Engineer: The target is an exonuclease domain-containing protein from the Bacillus cereus group.

Target sequence: MDRDQFVLLDTETIGLTLTDQIIEISVIDLNGNILLNSLVKPTINIPAEAASIHGITNAMVHDAPSWKAIYKELREVTVGKTLLIYNDEYDIGMIENTCIANKIEFKNLRILNPNVL

Starting binder: ERRTIEFERIVSSGDEDGPYTVKAFFDDDGRITELEVTLTFPDGSRHTATQKFKYAPNPAELERILRRIERVFRVLLALQ

The predicted pose of the binder on its target:
């Protein structure tokens, strides 16, 4: 199997609503190399209740990169790859929402849910 | 010289199990600086992933990192 065609993507978000944003994103290839692992500064505050669940606070993201910078890196590390995403509908929706919140054009990604393997 | 802690876990995909070892490395101040995670396939071959940290992760961050690496290992087992 040519493992180089795949990367695994996962996100953490402020909360679970359609208006929430990505605050952490990870891209790992199938050799175990972490191609992207970063906090993201959201455009809104992180409620204390949400932070108690995922452990990411407003202080932690205060100096984190913007989504604009992170989306650029995401596009670069995923060029020509199929993205393996366990929560594919959720994570793609959050990428779209975070693009909208930051006025960035969302572009199509090639996705496969690893549960179908 | 470097202080390390090592423990074993099991990842499963379908009918296949893969033990994997987590090895944490610490600096002189007791902060974690590196994780080395090794999957052992049923045929005995091994696959290692490494994460280095500039700042030590809190427990929730560490659990997410380990879970994400485990998900990679689950894919590797499924594709074998």
């Amino acid at each position: 199997m040519d493992r180089d065609q795949f990367v695994l993507l996962d996100t953490e978000t402020i909360g679970l609503t359609l208006t929430d944003q990505i605050i952490e994103i990870s891209v790992i290839d199938l050799n175990g190399n972490i191609l992207l692992n970063s906090l993201v500064k959201p455009t809104i505050n992180i409620p204390a209740e949400a932070a108690s669940i995922h452990g990411i606070t407003n202080a932690m993201v205060h100096d984190a990169p913007s989504w604009k910078a992170i989306y650029k890196e995401l596009r670069e590390v995923t060029v020509g790859k199929t993205l393996l995403i366990y929560n594919d509908e959720y994570d793609i929706g959050m990428i779209e929402n975070t693009c909208i919140a930051n006025k960035i054009e969302f572009k199509n990604l090639r996705i496969l849910n690893p549960n179908v393997l | 010289e470097r202080r390390t802690i090592e423990f074993e876990r099991i990842v499963s995909s379908g009918d296949e199990d893969g033990p994997y070892t987590v090895k944490a490395f610490f600096d002189d101040d007791g902060r974690i600086t590196e994780l080395e995670v090794t999957l052992t396939f049923p045929d005995g071959s091994r696959h290692t992933a490494t994460q280095k940290f500039k700042y030590a992760p809190n427990p929730a961050e560490l659990e997410r990192i380990l879970r994400r690496i485990e998900r990679v290992f689950r894919v590797l087992l499924a594709l074998q």

All complexes here are modeled, so structures and binding outcomes alike are predictions rather than measurements.

The first candidate makes F41Q and V72K in the binder. What happens?

Analyst: F41, on strand 3, only grazes target R3, while V72, on the helix, sits against target L8, I28 and L30. Predicted affinity falls sharply, and no reliable binding arrangement emerges. Burying a charged lysine in that hydrophobic patch is the likely problem, though F41Q may contribute. The starting binder remains the reference, the best design so far.

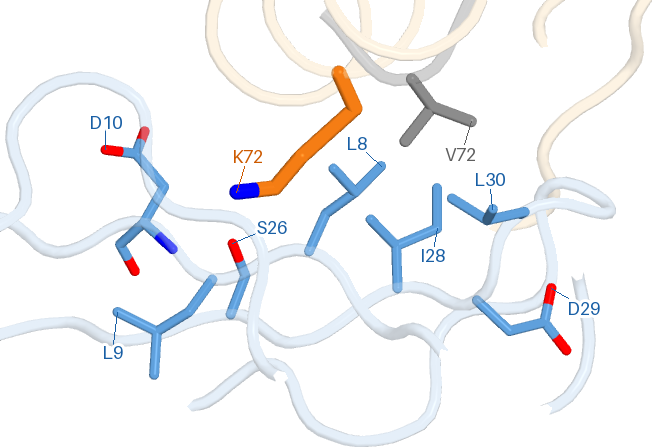
Binder mutation V72K, with the old side chain gray, the new one orange, and target residues including L8, I28 and L30 blue. Each close-up shows one of several predicted models, with close polar atoms joined by dashes; the description keeps to bonds found in a majority of the models.

Engineer: What about F41L with H47N?

Analyst: F41 is marginal to the interface, and H47, on strand 4, rests on target N31 and hydrogen-bonds to the backbone of L30 and N31. Predicted binding is stronger, making this the reference. L41 still just brushes target R3, but N47 hydrogen-bonds to R3, and binder Q51 gains a hydrogen bond to target N37. These polar links may explain the gain, although neither mutation is tested alone.

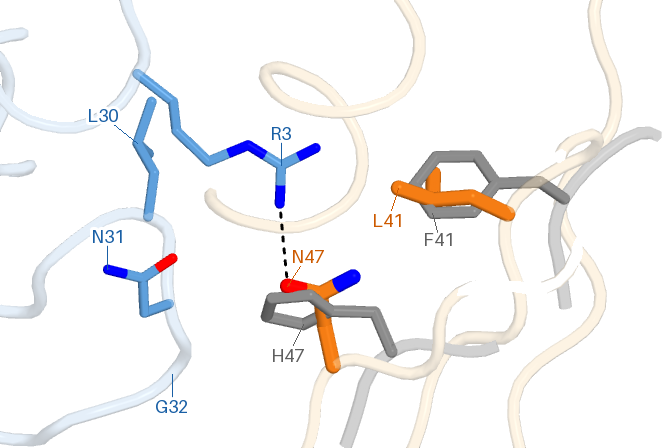
H47N and F41L, shown with target R3, L30, N31 and G32.

Engineer: How do R68G and R71Q fare on that background?

Analyst: Both helix arginines form salt bridges with target D10. R68 also pairs with target E24 and touches S26, while R71 leans on target Y86. The candidate is far inferior by the score. G68 scarcely reaches target I28, and Q71 lies against target L8 and Y86. Losing the charge pairs probably hurts, and glycine may also loosen the helix.

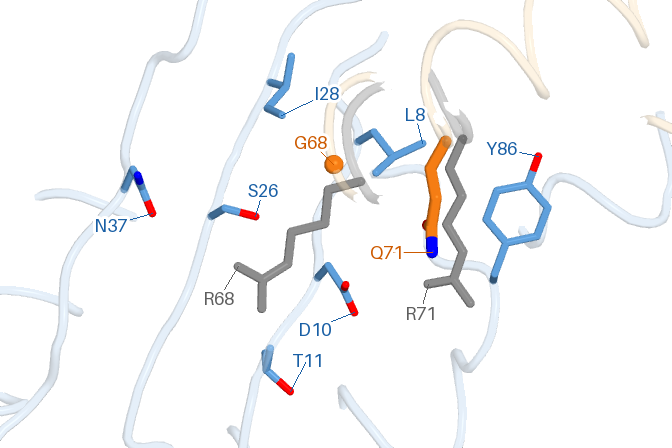
R68G and R71Q, with target L8, D10, S26, I28 and Y86.

Engineer: Suppose the helix takes A60K and L79M.

Analyst: A60 touches target H54, and L79, at the other end, contacts target M1 and L117. Predicted affinity rises, and both mutations carry forward. K60 lies along target I53, H54 and G55 and hydrogen-bonds to the backbone of S52 and I53. M79 meets target M1, R3 and L30, and binder E61 picks up target M60. Longer, flexible side chains plausibly secure both ends of the helix, but their shares are unclear.

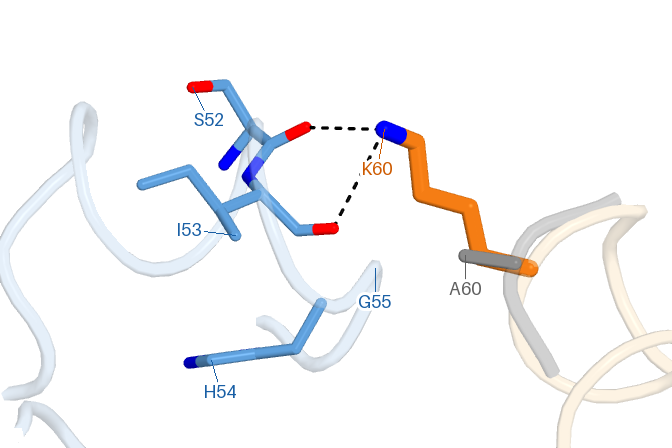
A60K beside target S52, I53, H54 and G55.

Engineer: What do R68P and V75L do?

Analyst: R68 bridges to target D10 and E24, and V75 nestles among target L30, L84, Y86 and P114. Predicted binding is much weaker. P68 touches target S26 and I28 without any salt bridge, and L75 keeps only target L30. Binder R67 finds target T11 and E12, evidently too little compensation. Proline probably distorts the helix, and leucine may fit the valine's niche poorly.

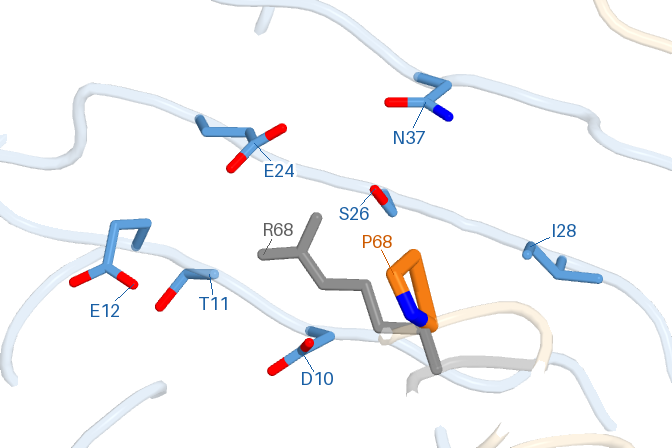
R68P amid target D10, E24, S26 and I28.

Engineer: And N58F together with V75I?

Analyst: N58, in a loop, hydrogen-bonds to the backbone of target G55, and V75 occupies the hydrophobic niche around target L84. This pair is predicted to diminish binding greatly. With no dependable complex, the cause is uncertain: phenylalanine cannot make that side-chain hydrogen bond, and isoleucine's extra carbon may crowd the niche.

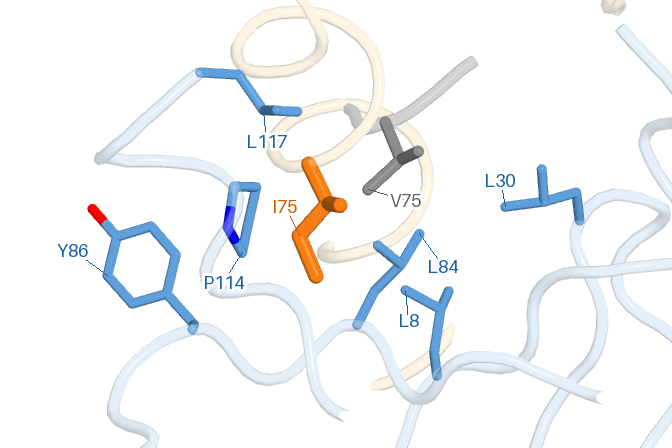
V75I with target L30, L84, Y86 and P114.

Engineer: How does A49S plus R64N compare?

Analyst: A49, on strand 4, touches target G32. R64, on the helix, forms salt bridges with target E12 and E24 and a hydrogen bond to the H54 backbone. Predicted affinity falls steeply. S49 gains a hydrogen bond to the backbone of target G32, but N64 makes no lasting contact, and binder Q51 and N58 lose their hydrogen bonds. Short, neutral asparagine seems unable to replace arginine at this acidic site.

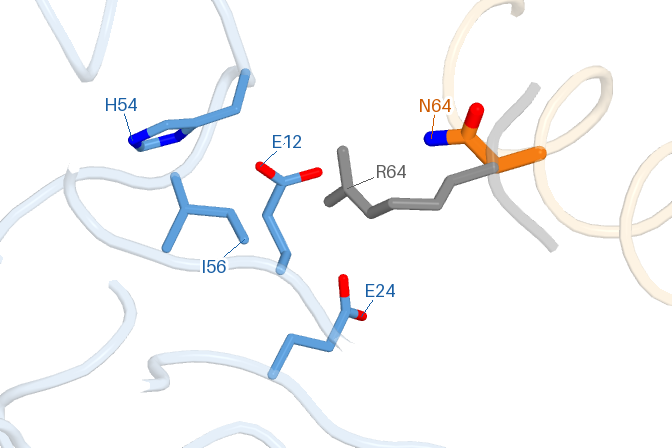
R64N alongside target E12, E24, H54 and I56.

Engineer: What comes of K60Y and V75S?

Analyst: K60 engages the target from S52 to G55, while V75 sits against target L30, L84, Y86 and P114. By the score, this candidate is greatly inferior, and its placement on the target is unreliable. A small, polar serine probably leaves the hydrophobic niche underfilled, and tyrosine may not reproduce lysine's hydrogen bonds.

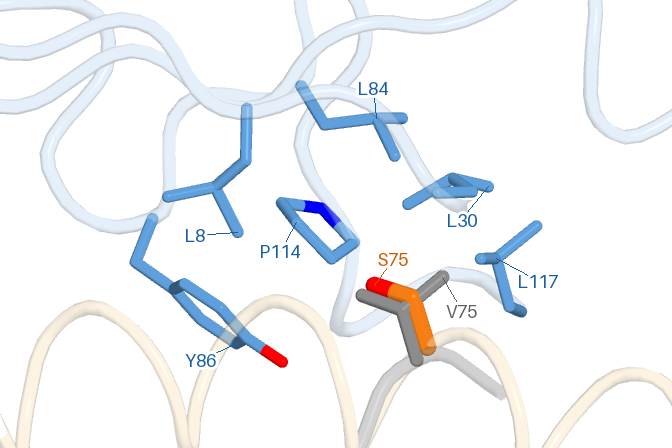
V75S laid onto the earlier design's pose, with target L30, L84, Y86 and P114.

Engineer: What if the mutations are K60L and I69E?

Analyst: K60 hydrogen-bonds to the backbone of target S52 and I53, whereas I69 only skims target I28. Predicted binding is weaker. L60 retains target H54 and G55 but no hydrogen bonds, and E69 stays peripheral. Binder R68 also loses its salt bridge to target D10, and binder Q51 its bond to target N37. These lost polar links could account for the decline.

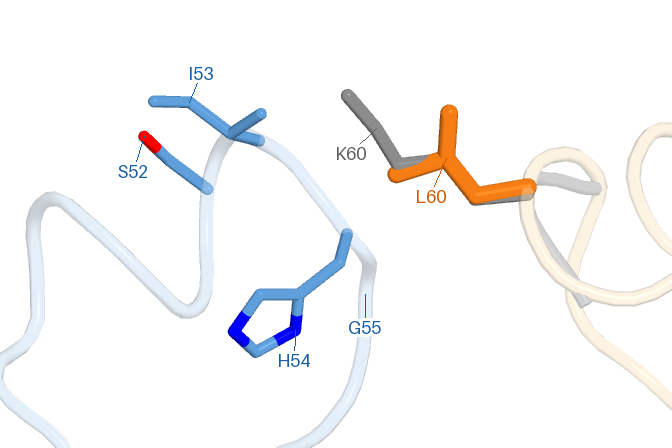
K60L next to target S52, I53, H54 and G55.

Engineer: Where does R71N with V72F land?

Analyst: R71 pairs with target D10 and touches Y86, and V72 covers target L8, I28 and L30. Predicted affinity is essentially unchanged, so the reference stands. N71 keeps only target Y86. F72 trades target L8 for G32, which binder A49 no longer touches. Either both mutations are tolerated or their effects cancel.

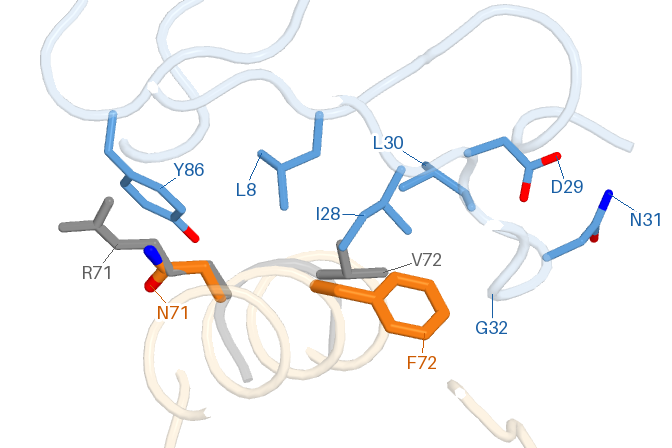
V72F and R71N, with target L8, I28, L30, G32 and Y86.

Engineer: And R71N paired with E34R?

Analyst: E34, on strand 3, has no persistent target contact, and R71 again starts with target D10 and Y86. The pair is predicted to boost binding and joins the reference. R34 also makes no lasting contact, while N71 settles against target L8 and Y86. The salt bridge from position 71 appears dispensable, and a compact side chain may fit better there, though an indirect effect of E34R remains possible.

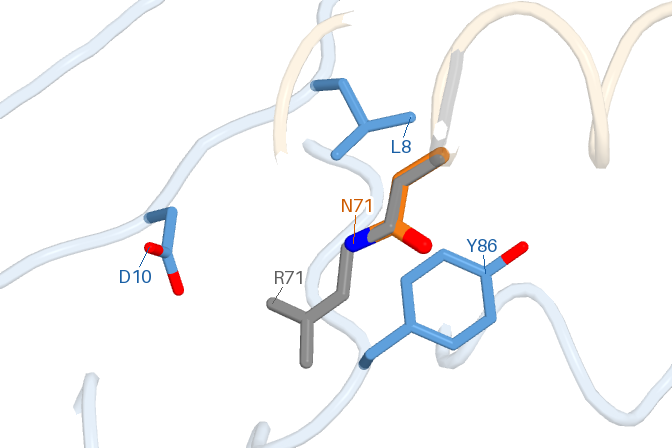
R71N near target L8, D10 and Y86.

Engineer: From there, what do I10T and V72F give?

Analyst: Binder I10, on strand 1, does not steadily engage the target, and V72 rests on target L8, I28 and L30. Predicted affinity falls. T10 adds no contact, while F72 touches only target L30 and G32, and binder A49 loses G32. The ring may be too bulky to sit where valine does.

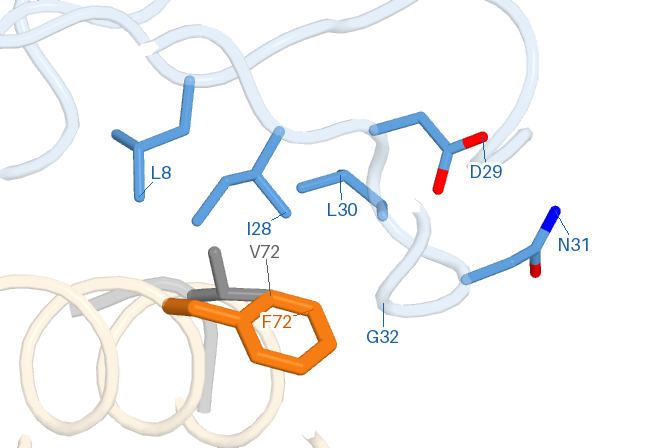
V72F among target L8, I28, L30 and G32.

Engineer: How about T33A with V72F?

Analyst: T33, on strand 3, has no stable partner on the target, and V72 holds the same hydrophobic patch. This candidate is inferior by the score. A33 stays unengaged, and F72 reaches target I28, L30 and G32 but misses L8, while binder A49 again loses its contact. Phenylalanine is the common factor in both declines, which suggests that R71N offsets its cost in the earlier pairing.

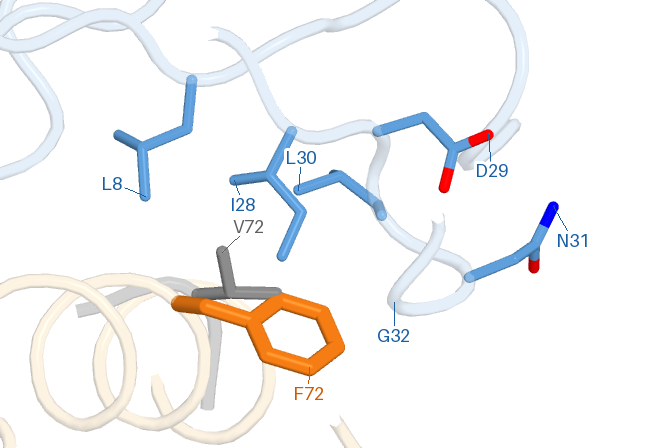
V72F with target L8 and the stretch from I28 to G32.

Engineer: What is the effect of R64L and R68E?

Analyst: Between them, these arginines form salt bridges with target D10, E12 and E24. Predicted binding is far weaker, with no trustworthy complex to inspect. Leucine cannot pair with an acid, and glutamate would face like charges, so lost attraction and added repulsion are the probable causes.

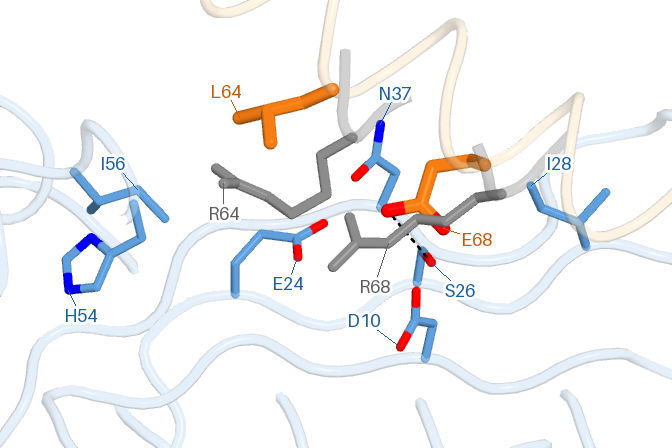
R68E and R64L, with target D10, E24, S26, H54 and I56.

Engineer: Take R64G with L76E. What follows?

Analyst: R64 pairs with target E12 and E24 and also contacts H54 and I56, while L76 leans on target R3. Predicted affinity falls a long way, and the binder finds no convincing placement. Glycine removes the charged side chain and may destabilize the helix. That fits the other replacements of R64, although the part played by L76E cannot be separated.

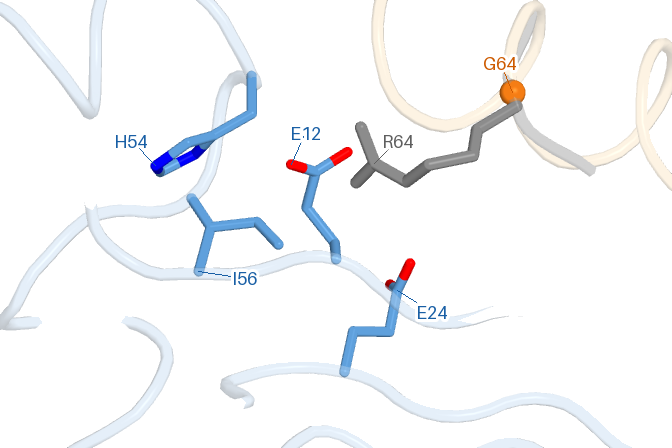
R64G laid onto the earlier design's pose, with target E12, E24, H54 and I56.

Engineer: What about R68Y and R74M?

Analyst: R68 bridges to target D10 and E24 and touches S26, while R74 merely grazes target Y86. These mutations are predicted to diminish binding severely. Y68 lies against target D10, S26 and I28 and even hydrogen-bonds to E24, and M74 remains marginal. Since contact survives, the likely loss is positive charge, which both mutations remove near an acidic surface.

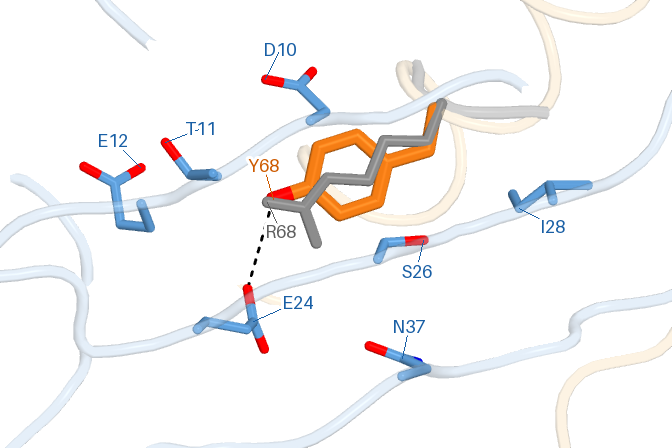
R68Y surrounded by target D10, E24, S26 and I28.

Engineer: Which design is best overall?

Analyst: The reference carrying E34R, F41L, H47N, A60K, R71N and L79M. Its predicted binding is far stronger than the starting binder's, and its interface is modeled with confidence.

Final binder: ERRTIEFERIVSSGDEDGPYTVKAFFDDDGRITRLEVTLTLPDGSRNTATQKFKYAPNPKELERILRRIENVFRVLLAMQ

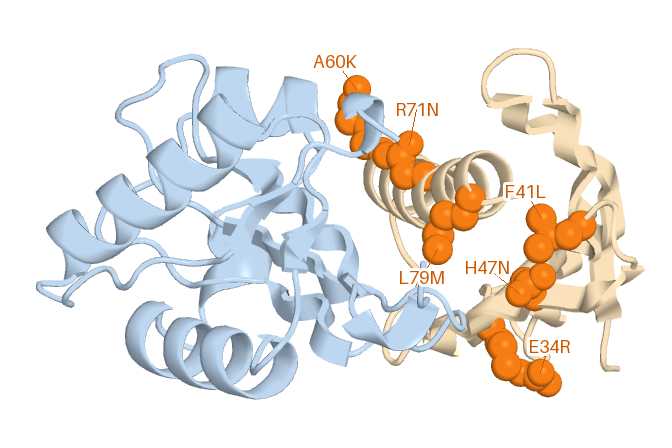
The whole final complex, with the target pale blue, the binder pale orange, and side chains that differ from the start as orange spheres.

Engineer: So what does this target want from a binder?

Analyst: The predictions favor a helix that serves two neighboring surfaces. Long, positive side chains at binder positions 64 and 68 pair with target D10, E12 and E24, joined in the final design by binder R67 at D10. Compact hydrophobic residues, valines at 72 and 75, fit the patch formed by target L8, I28, L30, L84, Y86 and P114.

Around that core, the favored binder has K60 against target H54 and G55, N71 against target L8 and Y86, and L76 and M79 near the target's N-terminus. Amide side chains at binder positions 47, 51 and 58 supply hydrogen bonds at the edges.

The predictions argue against neutral or acidic residues at 64 and 68, glycine or proline within the helix, charge or aromatic bulk at 72, and larger or polar residues at 75. Because the mutations come in pairs, each preference is an inference, firmest where several candidates agree.